# Side-chain replacements in a minibinder against a RelE/StbE family toxin

The starting design is an 86-residue minibinder that rests two helices against its target, a RelE/StbE family addiction module toxin. None of these binders has been made or assayed; structures and outcomes alike are computed.

Target sequence: MREIHFQNTYLKDFKLVKKQGWDLEKIKEVVITLQTCDILEPKLKDHALLGEYKDFRECHIFGDLVIVYKRDKQTLTLYRIGRHQDLFKNY

Starting design: SLALKKRKIAAIIEGYFNMVMALQQKAVDGIEELEKKHRSKYGENPSKKRQAELEAIKERRFKAKSAAIKAVWDMAMAMIQAVLNQ

The two are predicted to dock like this:
Amino acid sequence: MREIHFQNTYLKDFKLVKKQGWDLEKIKEVVITLQTCDILEPKLKDHALLGEYKDFRECHIFGDLVIVYKRDKQTLTLYRIGRHQDLFKNY
Amino acid sequence: SLALKKRKIAAIIEGYFNMVMALQQKAVDGIEELEKKHRSKYGENPSKKRQAELEAIKERRFKAKSAAIKAVWDMAMAMIQAVLNQ
Repeated sequence: MREIHFQNTYLKDFKLVKKQGWDLEKIKEVVITLQTCDILEPKLKDHALLGEYKDFRECHIFGDLVIVYKRDKQTLTLYRIGRHQDLFKNY
Repeated sequence: SLALKKRKIAAIIEGYFNMVMALQQKAVDGIEELEKKHRSKYGENPSKKRQAELEAIKERRFKAKSAAIKAVWDMAMAMIQAVLNQ
């Protein structure tokens, strides 16, 4: 079990996710999976991000709803949550 | 049974998640309210003394939040260990 750290950016993103009506219990289930399981189910499509998000990972809760995170054996740090297009539609 | 132990541990982990998230949200909301009150009382450009007082309160709140989150972690780990020892 990893210690969990919510970044302020994640908490802000999460307020919007709640307003959009996503299944909050499924989101919690995925975060607890990231917290407790070293090997992740293929359906999460977990992968490393590239470029400016080097050292971050992404997994999919639903088709287009993603979590951006970092973790090691001791900690899980949550950075962003939202639709992929909303998080990566920059500039 | 092993299945019962797994359910108990899952409940402890969910409780830990809920408590840490609530503590973090309360801390963010509390800092926002504190900053709002400080602006209302001293304006947008407070003296160096008044700003230092604000930062000291914020630092104490951050330390208290960190200690509470650590205590929640220690409690969750102790509860899990107790289930494993049944």

Binder helix 1 supplies most of the contacts, lying across the target's N-terminal strand and neighbouring helices. Helix 2 meets the target's first few residues. Each replacement below is made in the binder, on the best design so far.

## 1. Glu14→Phe

Q: Can I order Glu14→Phe without worrying about losing binding?

A: No, predicted binding drops, so the starting design stays. Glu14 forms a salt bridge with target Lys28, despite the like charge of target Glu25 nearby. Phenylalanine touches target Ile32 instead. That contact, and a new bridge from binder Glu32 to target Lys15, apparently cannot repay the loss.

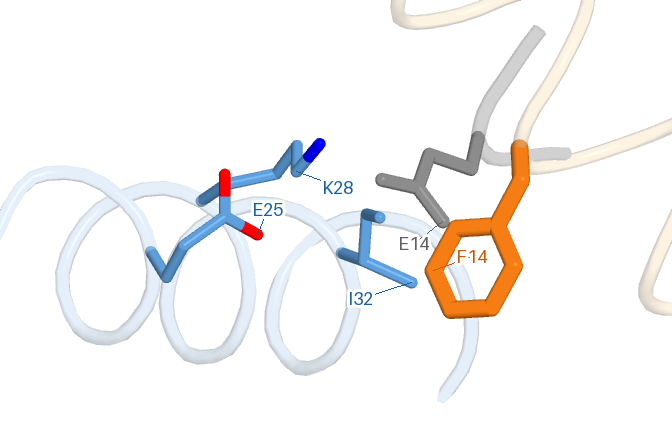
Glu14→Phe, old side chain gray and new orange, with target Glu25, Lys28 and Ile32 in blue. Throughout, dashed lines are the polar contacts of just the one model drawn; the description keeps to bonds found in a majority of the models.

## 2. Tyr16→Phe

Q: Is the binder worse after Tyr16→Phe than the best design so far?

A: Yes, it is predicted to bind far worse. Tyr16 lies against target Met1, Ile4 and Gln35 and hydrogen-bonds to the Ile4 backbone. Phenylalanine lacks only the hydroxyl, suggesting that this bond matters, although the variant cannot be placed reliably on the target.

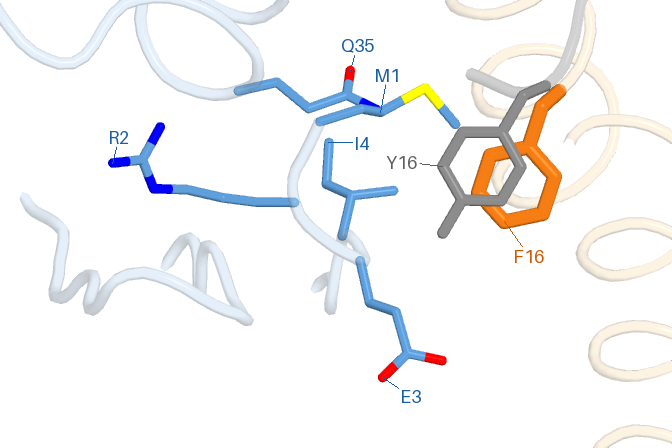
Tyr16→Phe laid onto the earlier pose, beside target Met1, Ile4 and Gln35.

## 3. Trp73→Asn

Q: Is Trp73→Asn neutral as far as binding goes?

A: No, it is computed to be highly detrimental. Trp73, on helix 2, covers target Met1, Arg2 and Glu3. Small, polar asparagine probably cannot replace that broad ring surface, and no dependable pose emerges.

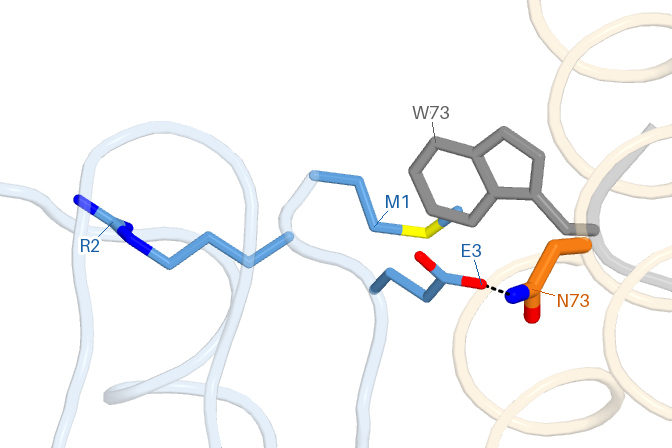
Trp73→Asn with target Met1, Arg2 and Glu3.

## 4. Ala27→His

Q: Can I make Ala27→His without sacrificing binding?

A: Yes, binding is expected to improve, and His27 is carried forward. Neither side chain at this helix 1 position holds a steady contact with the target, so the contacts do not explain the gain.

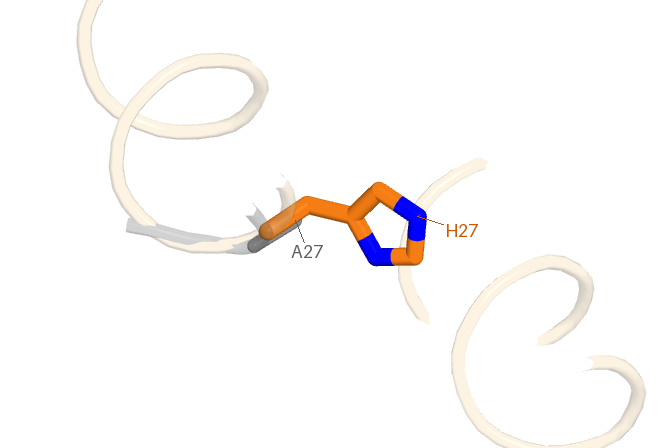
Ala27→His, with no target residue close enough to draw.

## 5. Glu14→Asp

Q: Does Glu14→Asp leave a worse binder?

A: No, predicted binding is about the same, and Glu14 stays. The shorter aspartate gives up packing against target Lys28 and avoids target Glu25, but keeps the salt bridge. Together with design 1, this suggests that charge matters more than length here.

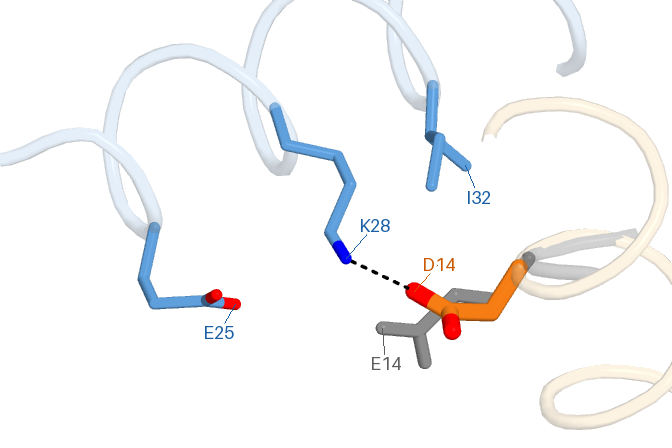
Glu14→Asp with target Glu25, Lys28 and Ile32.

## 6. Ala76→Leu

Q: Is Ala76→Leu a neutral replacement?

A: No, it harms predicted binding and is dropped. Ala76, on helix 2, grazes target Met1. Leucine finds no lasting contact, while binder Tyr16 loses target Met1 and binder Phe17 loses target Ile4. The extra bulk may unsettle this packing.

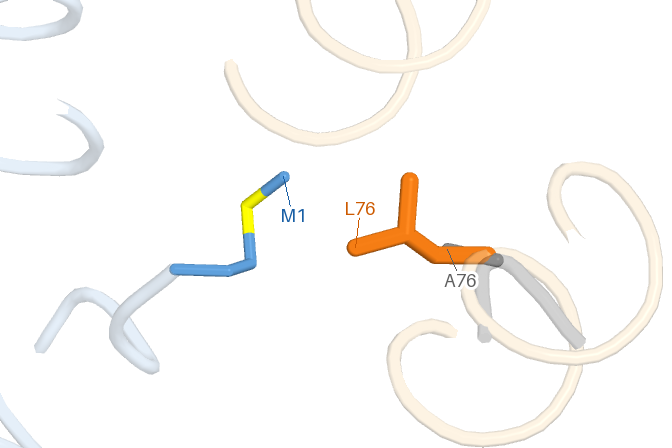
Ala76→Leu beside target Met1.

## 7. Gln25→Arg

Q: Can I order Gln25→Arg and expect to keep binding?

A: No, binding is predicted to fall. Gln25, on helix 1, only brushes target Leu11 and Lys15. Arginine puts a positive charge near that lysine, so repulsion is the likely cost.

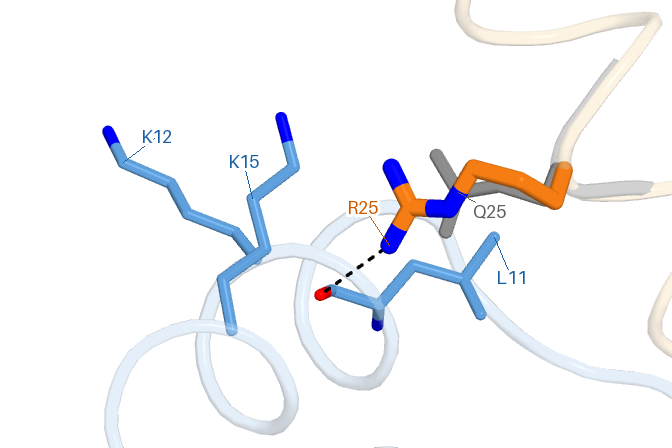
Gln25→Arg with target Leu11, Lys12 and Lys15.

## 8. Gln25→Val

Q: Is the binder worse after Gln25→Val?

A: No, it is predicted to bind better, and Val25 joins His27 in the best design so far. Valine settles against target Leu11, which glutamine hardly reached. It plausibly helps by adding nonpolar contact without arginine's charge.

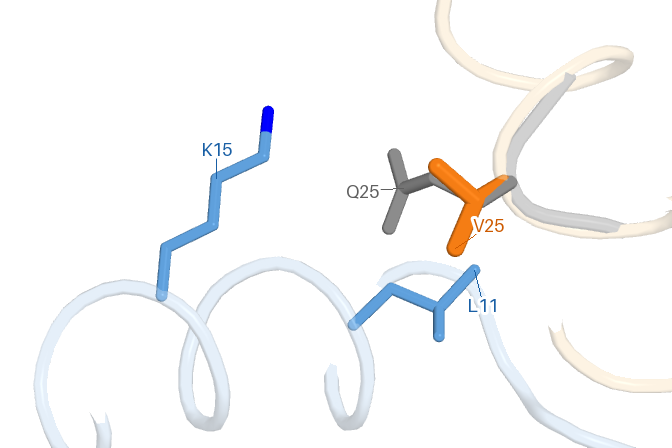
Gln25→Val with target Leu11 and Lys15.

## 9. Tyr16→Val

Q: Is Tyr16→Val neutral for binding?

A: No, the predicted loss is large. Valine keeps neither tyrosine's packing on target Met1, Ile4 and Gln35 nor its backbone hydrogen bond, and binder Glu14 parts from target Ile32. Both replacements tried here point to a need for a hydroxyl held at tyrosine's reach.

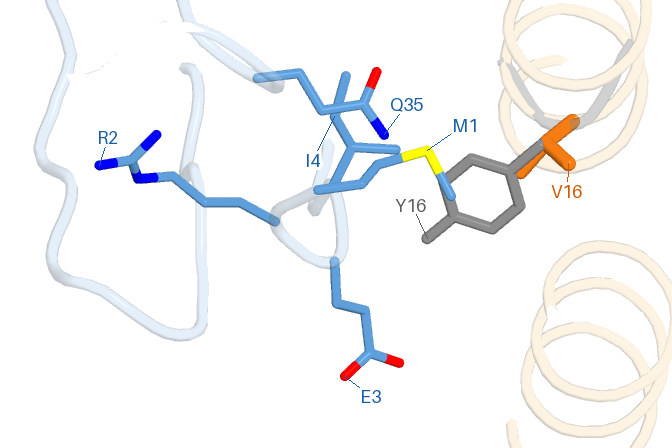
Tyr16→Val near target Met1, Ile4 and Gln35.

## 10. Val28→Ser

Q: Can I use Val28→Ser without losing binding?

A: Yes, predicted binding holds steady, though Val28 is retained. On helix 1, valine rests against target Asn8 and Leu11, which serine only skims. Binder Gln24 also loses hydrogen bonds to target Asn8 and the Phe6 backbone, so these contacts seem dispensable.

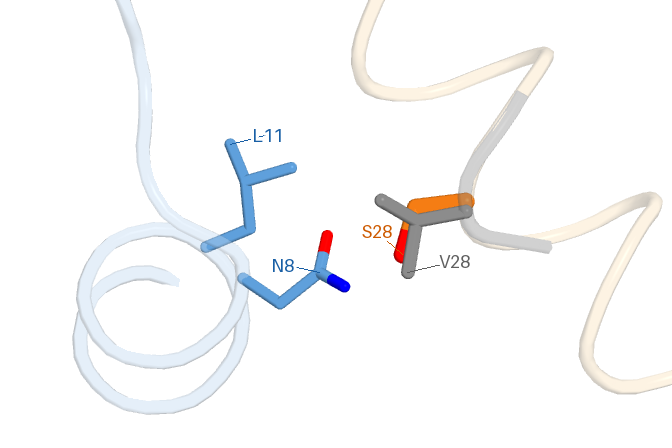
Val28→Ser with target Asn8 and Leu11.

## 11. Trp73→His

Q: Does Trp73→His make a worse binder than the best design so far?

A: Yes, far worse in the prediction. Histidine touches target Glu3 and hydrogen-bonds to the Met1 backbone, but loses tryptophan's packing on Met1 and Arg2. Binder Ile69 gains contact with target Glu3, while binder Glu14 leaves target Ile32 and binder Asp29 loses its bridge to target Lys15. As with asparagine, the side chain is probably too small.

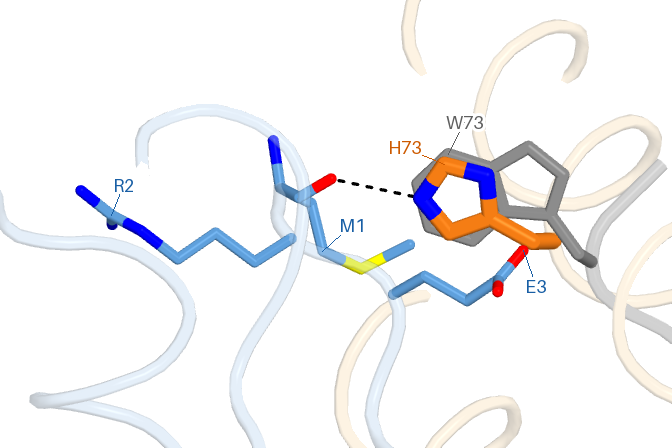
Trp73→His with target Met1, Arg2 and Glu3.

## 12. Val28→Leu

Q: Is Val28→Leu a neutral change?

A: Yes, it is computed to be neutral and is not kept. Leucine contacts target Leu11 and Lys12 rather than Asn8 and Leu11. Binder Val25 loses target Leu11, and binder Gln24 its bond to target Asn8. The position appears tolerant of different sizes.

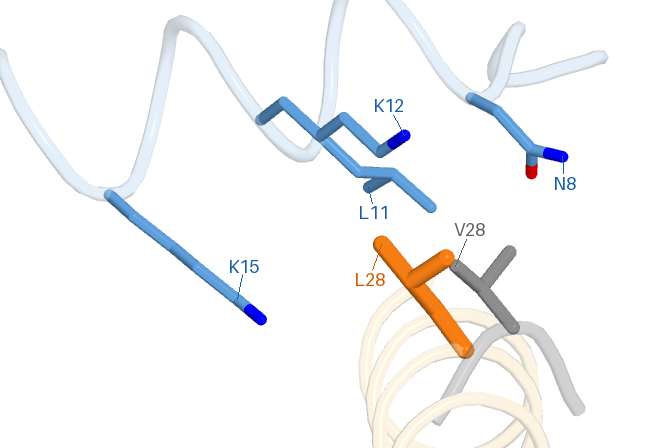
Val28→Leu with target Asn8, Leu11, Lys12 and Lys15.

## 13. Glu32→Phe

Q: Can I order Glu32→Phe without risking binding?

A: Yes, binding is expected to hold, and Glu32 stays. In this pose the helix 1 glutamate only grazes target Lys12 and Lys15, and phenylalanine finds no steady partner, so little seems lost or gained.

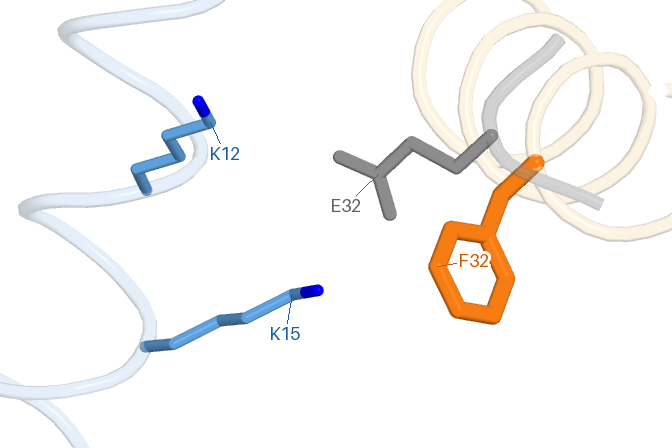
Glu32→Phe with target Lys12 and Lys15.

## 14. Phe17→Tyr

Q: Is the binder worse after Phe17→Tyr?

A: No, modelled binding is about the same, so Phe17 remains. From helix 1, either ring contacts target Ile4, Phe6, Lys28, Val31 and Ile32. The hydroxyl appears tolerated, although binder Glu14 loses target Ile32 and binder Val25 loses target Leu11.

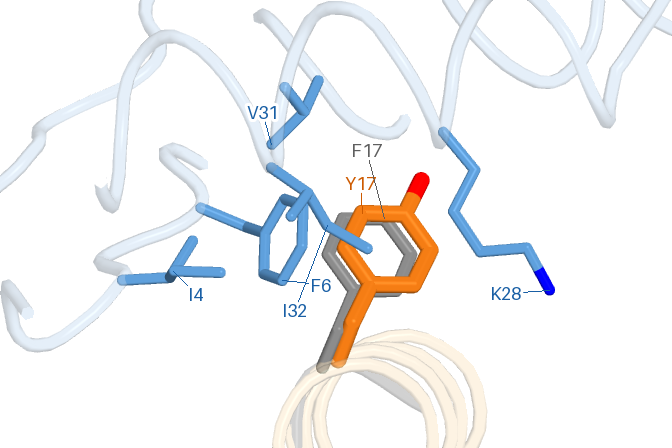
Phe17→Tyr among target Ile4, Phe6, Lys28, Val31 and Ile32.

## 15. Lys65→Phe

Q: Is Lys65→Phe neutral as far as binding goes?

A: No, it is predicted to be highly beneficial, and Phe65 is carried forward. Lys65, on helix 2, has no steady partner, whereas phenylalanine lies against target Phe6 and Leu11. Covering this hydrophobic patch probably drives the gain.

The pose also shifts, which may contribute. Binder Phe17, Met21 and Gln24 gain target Met1, Lys28 and Phe14, respectively. Binder Ile13 leaves target Thr36, and binder Glu14 no longer presses on target Lys28 or sits near target Glu25.

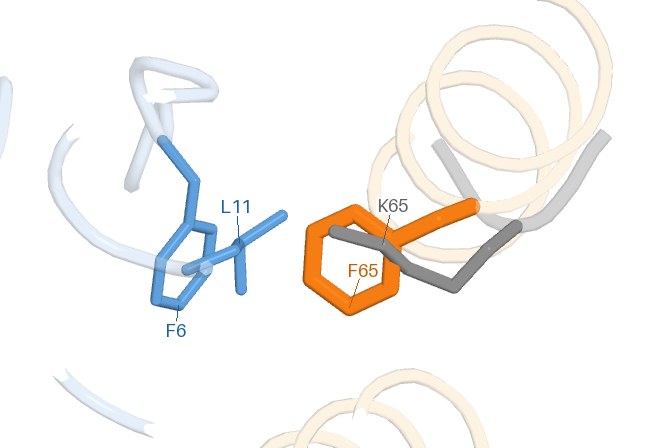
Lys65→Phe, with the old binder laid onto the new pose, beside target Phe6 and Leu11.

## 16. Gln24→Ile

Q: Can I make Gln24→Ile and keep binding?

A: Yes, predicted binding holds, and Gln24 stays. Both side chains reach from helix 1 to target Phe6 and Phe14, suggesting that the amide is unnecessary. Binder Met21 and Val25 lose target Phe14 at no evident net cost.

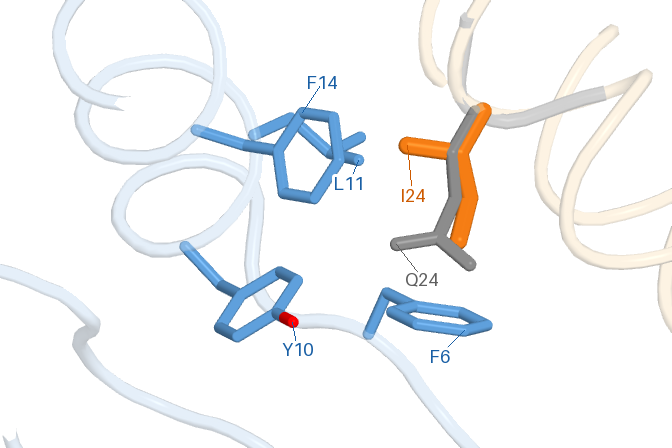
Gln24→Ile with target Phe6, Tyr10, Leu11 and Phe14.

## 17. Val20→Gly

Q: Does Val20→Gly leave a worse binder?

A: No, computed binding is about the same, and Val20 is retained. Glycine gives up this helix 1 contact with target Phe6, perhaps cheaply because other binder residues also cover that ring.

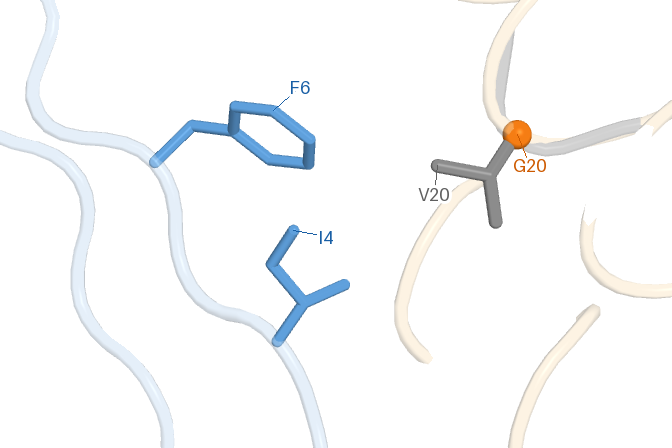
Val20→Gly with target Ile4 and Phe6.

## 18. Met21→Val

Q: Is Met21→Val a neutral replacement?

A: Yes, it is predicted to be neutral, so Met21 stays. From helix 1, methionine spans target Phe14 and Lys28. Valine keeps only Lys28, and binder Val25 also loses target Phe14. Those contacts again seem to count for little.

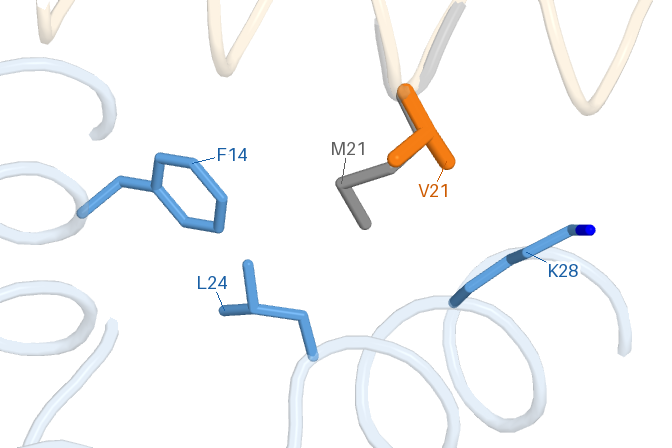
Met21→Val with target Phe14, Leu24 and Lys28.

## The best design overall

Design 15, carrying Ala27→His, Gln25→Val and Lys65→Phe, is the best of the series and is predicted to bind far better than the start.

Final design: SLALKKRKIAAIIEGYFNMVMALQVKHVDGIEELEKKHRSKYGENPSKKRQAELEAIKERRFKAFSAAIKAVWDMAMAMIQAVLNQ

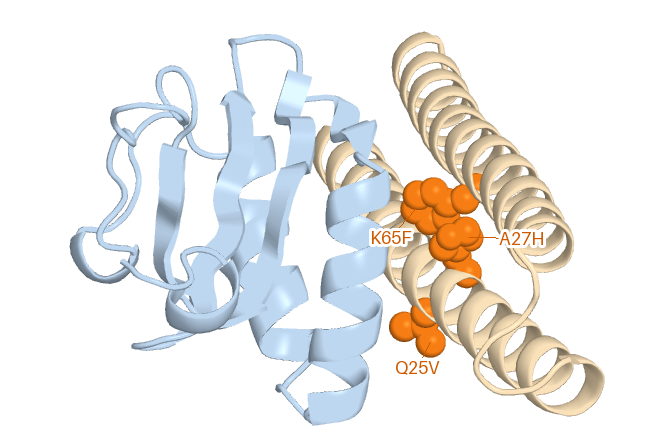
The final complex, target pale blue and binder pale orange, with side chains that differ from the start as orange spheres.

## What this target wants from a binder

The predictions favor large aromatic side chains at two sites. At the target's N-terminus they favor binder Tyr16 and Trp73, where every smaller replacement tried is very costly. At target Phe6 and Leu11 they favor binder Phe65, which shares that patch with binder Phe62.

Along binder helix 1, they favor a compact nonpolar residue at 25 and histidine over alanine at 27; His27 touches target Leu11 in the final pose. Position 17 accepts either phenylalanine or tyrosine, and 20, 21, 24 and 28 tolerate the single replacements tried.

Acidic residues appear to suit the target's lysines. Before the pose shifts, an acid is preferred at binder position 14. In the final pose, binder Asp29, Glu32 and Glu35 form bridges to the cluster of target Lys15, Lys18 and Lys19, though no replacement tests their worth in that pose.

The predictions argue against removing the hydroxyl of binder Tyr16, shrinking binder Trp73, adding bulk at binder position 76, or placing a positive charge beside target Lys15.